Antibody Fv designs against an Acinetobacter anaerobic dehydrogenase

The target was an anaerobic dehydrogenase from Acinetobacter, or possibly one domain of it.

Target sequence: MKVQYFEGGMYEHMCPGCGYLHYIPVHYPFSNGNQWIFNGNLEKPTFEPIISINEYCNYFIKDGFIEYSVNCRHHLAGCKVELPELKLKNYRA

Starting Fv: VH: EVQLVQSGAEVKKPGSSVKVSCKASGGIFRSSNISWVRQAPGQGLEWMGVIRVYDDVTNYAQKFQGRVTITADESTSTAYMELSSLRSEDTAVYYCARLQNHYDKEGSWGQGTLVTVSS VL: NFMLTQPHSVSESPGKTVTISCTRSSGSIGRELVQWYQQRPGSAPTTVIYEDKKRPSGVPDRFSGSIDSSSNSASLTISGLKTEDEADYYCQSSDGKTRTYVFGGGTKLTVL

In silico complex, binder last:
């Protein structure tokens, strides 16, 4: 699966540009009012609208792909890549 | 908000190994990237490596490749750095740190652990 | 692989302004975010600037950060110098492809 539920009404995904998990509020907004619509597909996720973590990491997630804004402050700026699969710790042993 | 508390100072002989612990409190440990940074007496900060706690993926500075091992234990919210084949040049203060990310903007540093390598 | 080059030392009188440079040897300074750390003797480093120019809570606004694309450098500027600002200062950036971090060599600030 490319996304999974995290507590507080959020879903988590790996950001290959930043190299760590990002959290997307779906069921409850963040304190700043941000909230996304999720298609419910853990293997081919789509979130609406565009995800703006901050001014330097902005992207679409559609059909299991992540497409970065050209303004991102990391090495995948302007790139479209497949979302990585989330890994269970014990599975990797 | 996030605190990092390290194990106490150690005195080691050349050729031995040292394992320093770094216990995190506050924040969400599983989503952390924990770096290790050392500082020899009178010298600058030297990044050694990082672990992504979520999936135990590590990246090491080339200088330490083959001698350093960084691990994490989610059940105790603790990261570890082990440095093997110690030499006198490895005498330093070793820090663990959560360097900047979107969810920990200020970062946080452990208090440091002095490791002295002497015969 | 890249290096971040800082001056070894800078000095200035109380109330004056200093600027500490941090020059990136390869790749654009604007590609990855830059942090600045202060380290007083015997203490762990603390963040004074994150994300190029943002200040943590509790850091006075006389600390500022900037990026200069033309010189491929970041700068830390401290105005209204106080004796308590006497410390070592480090810049830090990253290599996104290798998921590695780089510190500058450090700058000793003396306030005379």
């Amino acid at each position: 699966m490319k996304v999974q539920y995290f507590e507080g009404g959020m879903y988590e995904h790996m950001c290959p540009g930043c190299g760590y998990l990002h959290y997307i509020p779906v069921h409850y907004p963040f304190s700043n009012g941000n909230q996304w619509i999720f298609n419910g597909n853990l293997e081919k996720p789509t979130f609406e609208p565009i995800i703006s973590i901050n001014e330097y990491c902005n992207y679409f997630i559609k059909d299991g792909f992540i497409e970065y804004s050209v303004n991102c402050r990391h090495h995948l700026a302007g790139c479209k890549v497949e979302l990585p699969e989330l890994k269970l710790k014990n599975y990797r042993a | 908000e996030v605190q990092l508390v390290q194990s106490g100072a150690e005195v080691k002989k050349p050729g031995s190994s040292v394992k320093v612990s770094c216990k995190a409190s506050g924040g969400i440990f599983r989503s952390s990237n924990i770096s290790w940074v050392r500082q020899a007496p009178g010298q600058g900060l030297e990044w050694m490596g990082v672990i992504r706690v979520y999936d135990d993926v590590t990246n090491y500075a080339q200088k330490f490749q083959g001698r350093v091992t960084i691990t994490a234990d989610e059940s105790t919210s603790t990261a570890y750095m082990e440095l093997s084949s110690l030499r006198s040049e490895d005498t330093a203060v070793y820090y663990c740190a959560r360097l900047q990310n979107h969810y920990d903007k200020e970062g946080s540093w452990g208090q440091g652990t002095l490791v002295t390598v002497s015969s | 692989n890249f290096m971040l080059t800082q001056p070894h030392s800078v000095s200035e009188s109380p109330g004056k302004t200093v600027t500490i440079s941090c020059t990136r040897s390869s790749g654009s300074i604007g590609r990855e975010l830059v942090q600045w750390y202060q380290q007083r003797p015997g203490s762990a480093p603390t963040t004074v600037i994150y994300e190029d120019k943002k200040r943590p809570s509790g850091v006075p606004d006389r600390f500022s950060g900037s990026i200069d694309s033309s010189s491929n450098s970041a700068s830390l500027t401290i105005s209204g110098l106080k004796t308590e600002d006497e410390a070592d200062y480090y810049c830090q950036s990253s290599d996104g492809k290798t998921r590695t971090y780089v510190f500058g060599g450090g700058t000793k600030l003396t306030v005379l």

The site centered on a strand carrying target G19 to Y23. To one side, the heavy chain reached target E12, M14, K87 and K89. To the other, the light chain met target loops bearing E55, Y56 and R73 to H75. Numbering runs sequentially along each chain and follows no antibody scheme.

All structures and changes in binding were computed, not measured. Each design was made from, and compared with, the best so far, called the working design.

1. Heavy-chain Y54R replaced a CDR-H2 tyrosine that lay against target M14, L21 and L86 and hydrogen-bonded to the K87 backbone. Incorporating it was predicted to reduce affinity, and it was dropped. The arginine reached target F6, L21 and L88 and formed a salt bridge with E12. The pose shifted, and heavy-chain R30 traded target E12 for E7. A flexible, charged side chain probably suited this hydrophobic patch less well than a ring.

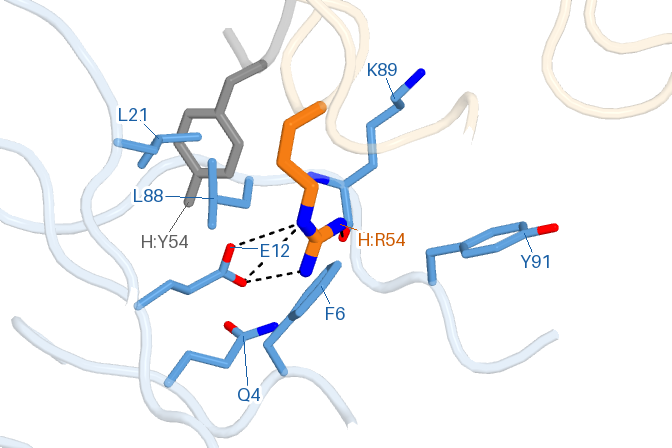
Heavy-chain Y54R among target F6, E12, L21 and L88, with the old side chain gray, the new one orange and target residues blue. Dashes in these pictures mark polar contacts in a single prediction; the discussion ignores those that don't recur across predictions.

2. Heavy-chain Y54E + light-chain G30R changed the same tyrosine and a CDR-L1 glycine whose backbone hydrogen-bonded to target R73. With this pair, the modelled association seemed to deteriorate sharply, and neither was kept. The Fv could not be placed reliably, so the new contacts were unknown. A carboxylate beside target M14 and L21 may have been costly, though the arginine could also have disturbed its loop.

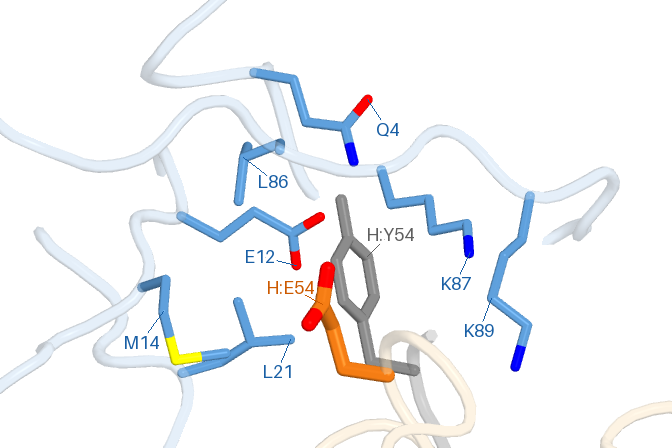
Heavy-chain Y54E, shown with target M14, L21, L86 and K87.

3. Heavy-chain D56A + light-chain D52E altered two aspartates, salt-bridged to target K89 and R73 respectively. These mutations were expected to lower affinity and were discarded. The glutamate still paired with target R73, but the alanine made no lasting contact, and heavy-chain V53 lost its backbone hydrogen bond to target K89. Releasing that lysine was a plausible cause, although neither mutation was tested alone.

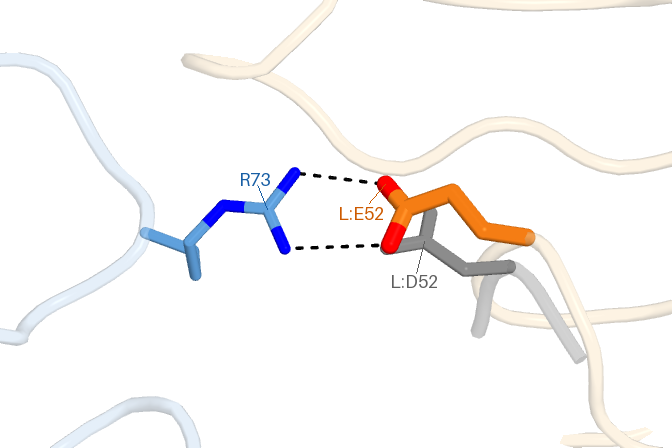
Light-chain D52E beside target R73.

4. Heavy-chain R30Y+Y103S replaced the CDR-H1 salt-bridge partner of target E12 and a CDR-H3 tyrosine that rested on target Y20, H22 and Y23, hydrogen-bonding to the backbone of Y23. In predicted binding, the pair made the Fv inferior to the working design, which stayed. The new tyrosine met target F6, L21 and Y91 and hydrogen-bonded to Y23, while the serine held nothing steadily. The added packing apparently could not repay the loss of a charge pair and a central ring.

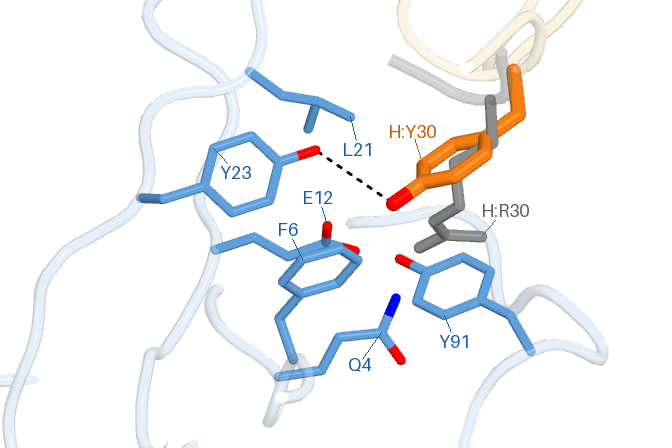
Heavy-chain R30Y with target F6, E12, L21, Y23 and Y91.

5. Heavy-chain R30N + light-chain R99S exchanged the arginine paired with target E12 and a CDR-L3 arginine that grazed target P16. Introduced into the working design, they produced a computed loss in binding and were set aside. Neither shorter side chain kept a stable contact. As in design 4, the missing salt bridge to target E12 may have contributed.

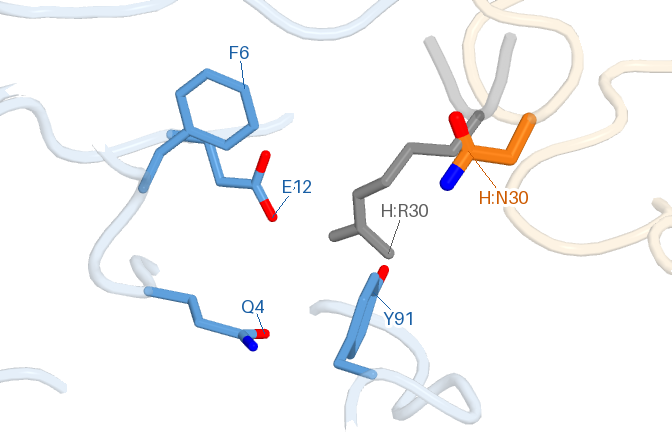
Heavy-chain R30N with target Q4, F6, E12 and Y91.

6. Light-chain R31K+G96F changed a CDR-L1 arginine that lay on target H74 and H75, sharing a backbone hydrogen bond with H74, and a CDR-L3 glycine that brushed target H75. When they were applied, predicted binding weakened greatly, and both were dropped. The phenylalanine settled on target H74, while the lysine only skimmed R73. Heavy-chain H102 also let go of target Y20. The bulky ring may have displaced CDR-L1, or lysine may have been a poor substitute for arginine's flat guanidinium group.

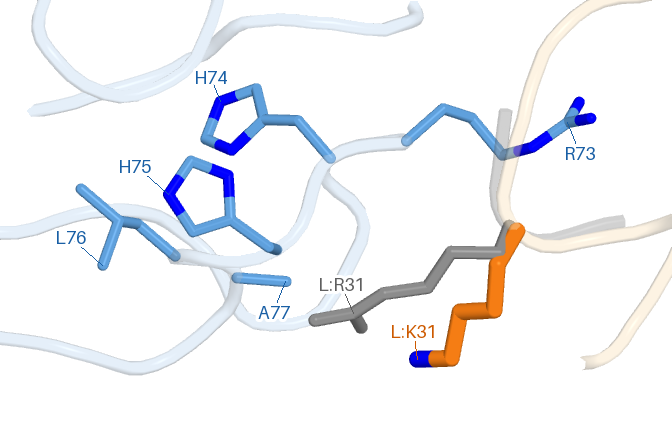
Light-chain R31K near target R73, H74 and H75.

7. Heavy-chain N33Y + light-chain K54R replaced a CDR-H1 asparagine just touching target G19 and Y20 and a CDR-L2 lysine salt-bridged to target E55. Incorporating them was predicted to reduce affinity, so neither was retained. The tyrosine covered target G19 and Y20 and hydrogen-bonded to the G19 backbone, and the arginine kept the salt bridge. However, heavy-chain H102 and Y103 lost contacts with target Y20, suggesting that the large ring competed with CDR-H3.

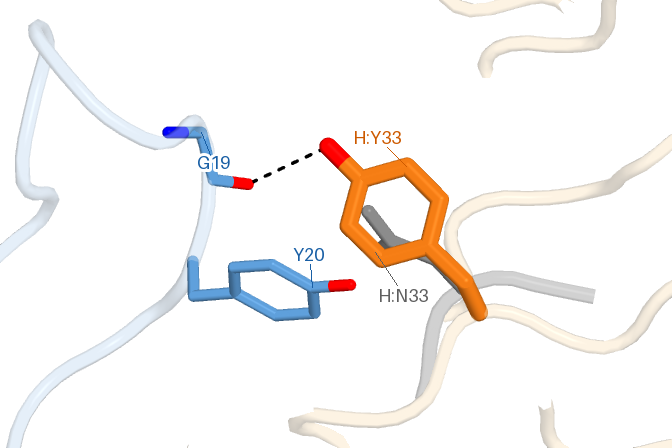
Heavy-chain N33Y beside target G19 and Y20.

8. Heavy-chain D55S + light-chain L33N changed a CDR-H2 aspartate without a regular partner and a CDR-L1 leucine nestled against target Y56 and R73. With these mutations, the computed association seemed to deteriorate severely, and they were rejected. No dependable model of the complex emerged. Putting a polar amide where leucine had covered a ring and a long side chain was the likelier cause, but this was not isolated.

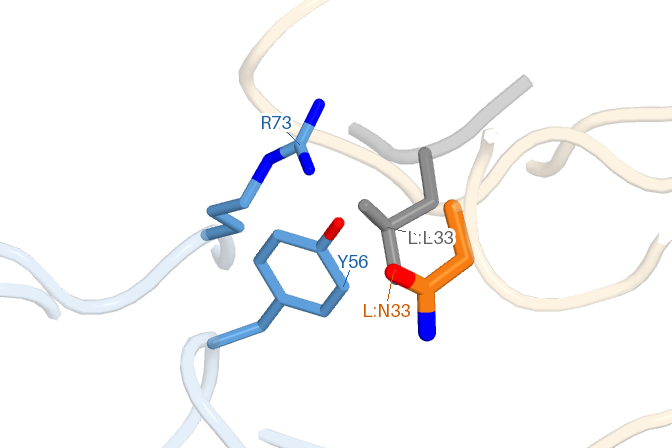
Light-chain L33N with target Y56 and R73.

9. Light-chain E51D+D52M altered CDR-L2 neighbors, the first lying against target Y56 and the second salt-bridged to target R73. The pair was expected to lower affinity and was not kept. The new aspartate took over the salt bridge and hydrogen-bonded to target Y56, but sat close to the like-charged target E55. The methionine leaned on target R73, and light-chain R31 lost its backbone bond to target H74. Charge repulsion and a loosened CDR-L1 may have outweighed the gains.

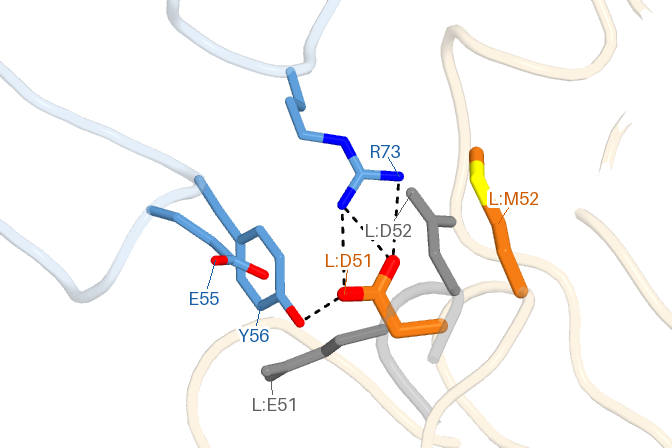
Light-chain E51D+D52M with target E55, Y56 and R73.

10. Heavy-chain V57Y replaced a CDR-H2 valine that had no sustained contact with the target. In predicted binding, it made the Fv superior to the working design, and it was carried forward. The tyrosine had no sustained contact either. Elsewhere, heavy-chain R30 and Y54 gained packing against target Y91 and K87 respectively, and light-chain R99 hydrogen-bonded to the target P16 backbone. Direct contacts did not explain the gain, which may have come from a reseated loop.

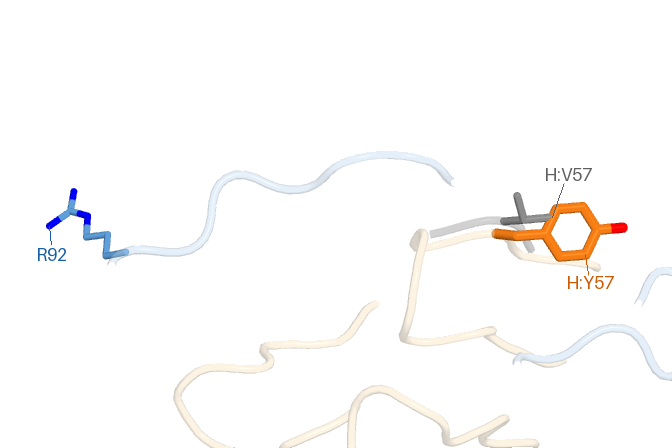
Heavy-chain V57Y, shown with target R92.

11. Heavy-chain N101V + light-chain K54R changed a CDR-H3 asparagine resting on target Y20 and the lysine that paired with target E55 and lay along Y56. Introduced into the working design, they produced a predicted loss in binding and were discarded. The valine only grazed target Y20, and the arginine brushed target Y56 without forming the salt bridge. Either loosened contact could have accounted for the result.

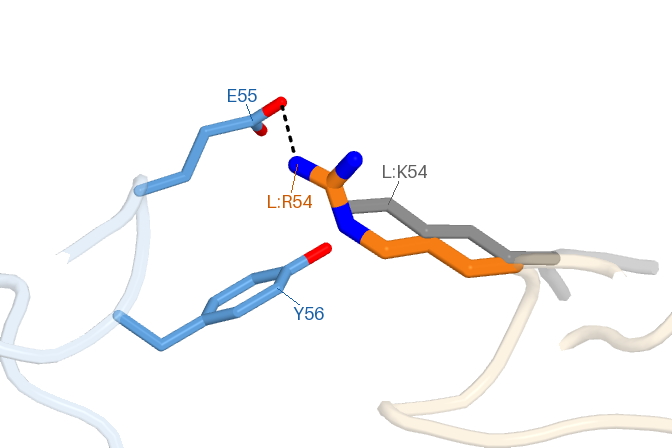
Light-chain K54R near target E55 and Y56.

12. Light-chain D52E+K97R changed the salt-bridge partner of target R73 and a CDR-L3 lysine lying on target H75. When they were applied, modelled binding weakened by a wide margin, and both were dropped. Each new residue kept its predecessor's contact, but CDR-H3 contacts shifted from target H22 and Y23 toward I53 and Y56. The contacts did not clearly explain so large a loss from mutations that preserved charge.

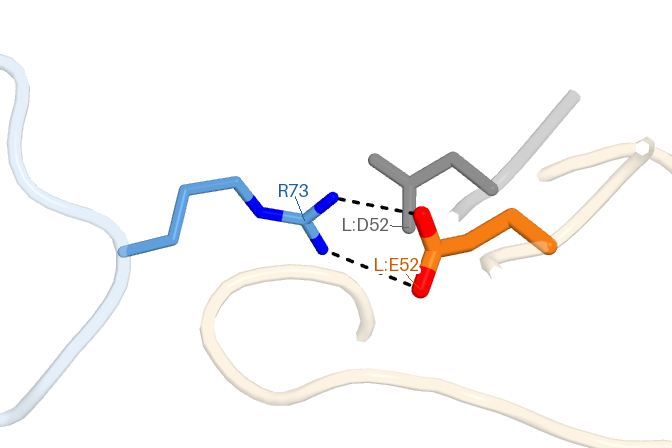
Light-chain D52E next to target R73.

13. Heavy-chain S31N+N33H replaced a CDR-H1 serine set against target Y23 and the asparagine at the edge of target G19 and Y20. Incorporating them was predicted to boost affinity, and both joined the working design. Heavy-chain N31 packed against target Y20 and L21 and hydrogen-bonded to the L21 backbone. Heavy-chain H33 covered target G19 and Y20 and bonded to the G19 backbone. Satisfying the strand's exposed polar groups probably helped. Histidine matched the tyrosine's contacts in design 7, perhaps with less crowding, though the accompanying mutations differed.

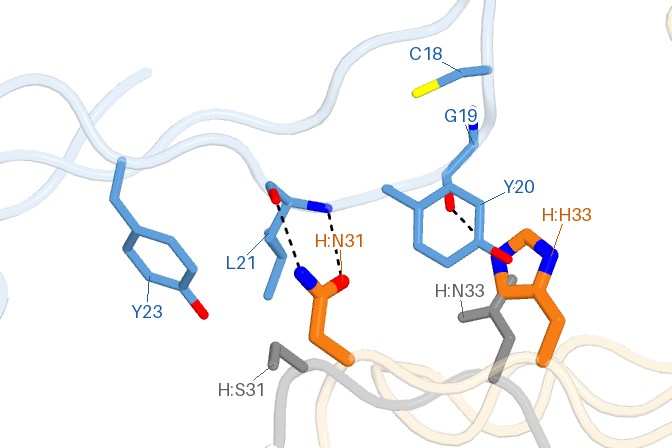
Heavy-chain S31N+N33H along target G19, Y20, L21 and Y23.

14. Heavy-chain Y54F removed the hydroxyl from the tyrosine that now touched target M14, L21 and K87 and hydrogen-bonded to the K87 backbone. With it, the predicted association seemed to hold, and the working design kept its tyrosine. The phenylalanine stayed on target M14 and L21, added G19, Y20 and L88, and shared a backbone hydrogen bond with K89. Together with designs 1 and 2, this suggested that the ring mattered more than the hydroxyl.

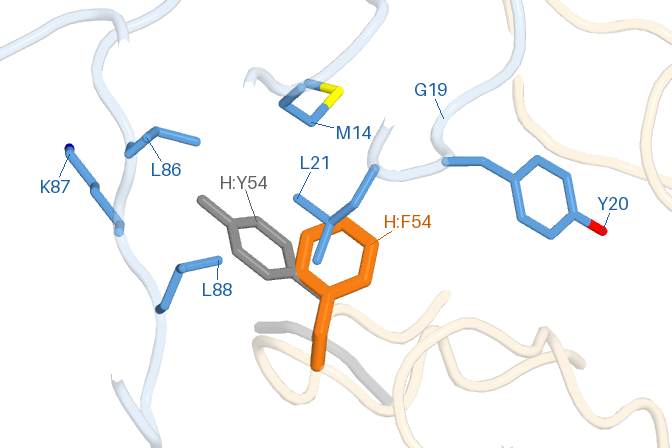
Heavy-chain Y54F among target M14, L21, K87 and L88.

15. Heavy-chain R52Q + light-chain E51A changed a CDR-H2 arginine that by now only skimmed target M14 and G19, and the glutamate that packed against and hydrogen-bonded to target Y56. The pair was expected to raise affinity and was adopted. The glutamine brushed target G19, the alanine still touched Y56, and light-chain R99 gained packing and a hydrogen bond at the backbone of target C18. Removing an acid near target E55 may have helped, consistent with design 9, but the two mutations were not separated.

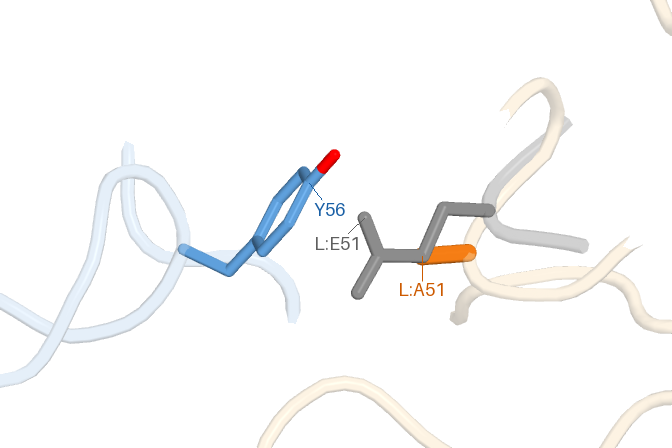
Light-chain E51A beside target Y56.

Design 15 was the best overall, carrying heavy-chain S31N+N33H+R52Q+V57Y and light-chain E51A. It was predicted to bind far better than the starting Fv, and its interface was modelled with confidence.

Final Fv: VH: EVQLVQSGAEVKKPGSSVKVSCKASGGIFRNSHISWVRQAPGQGLEWMGVIQVYDDYTNYAQKFQGRVTITADESTSTAYMELSSLRSEDTAVYYCARLQNHYDKEGSWGQGTLVTVSS VL: NFMLTQPHSVSESPGKTVTISCTRSSGSIGRELVQWYQQRPGSAPTTVIYADKKRPSGVPDRFSGSIDSSSNSASLTISGLKTEDEADYYCQSSDGKTRTYVFGGGTKLTVL

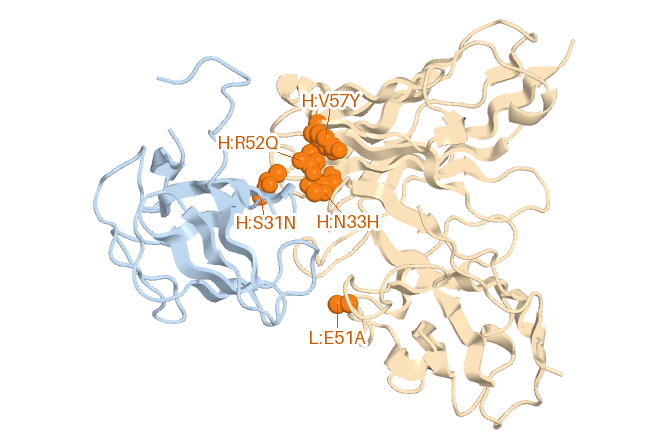
The whole final complex, with the target pale blue, the Fv pale orange and side chains that differ from the start as orange spheres.

At the center of this site, the predictions favored medium-sized polar residues at heavy-chain 31 and 33 that hydrogen-bond to the target strand's backbone, with heavy-chain Y103 covering target Y20 and H22. They favored an aromatic ring at heavy-chain 54 over target M14 and L21, and tyrosine at heavy-chain 57 despite its lack of direct contact.

Around the rim, the favored designs kept four charge pairs: heavy-chain R30 and D56 with target E12 and K89, and light-chain D52 and K54 with target R73 and E55. They also held light-chain R31 on target H74, and nonpolar light-chain L33 and A51 on target Y56.

The predictions disfavored charge at heavy-chain 54. On the weaker evidence of paired mutations, they also argued against a polar residue at light-chain 33, a small one at heavy-chain 103, an acid close to target E55, and removing or lengthening the salt-bridging side chains.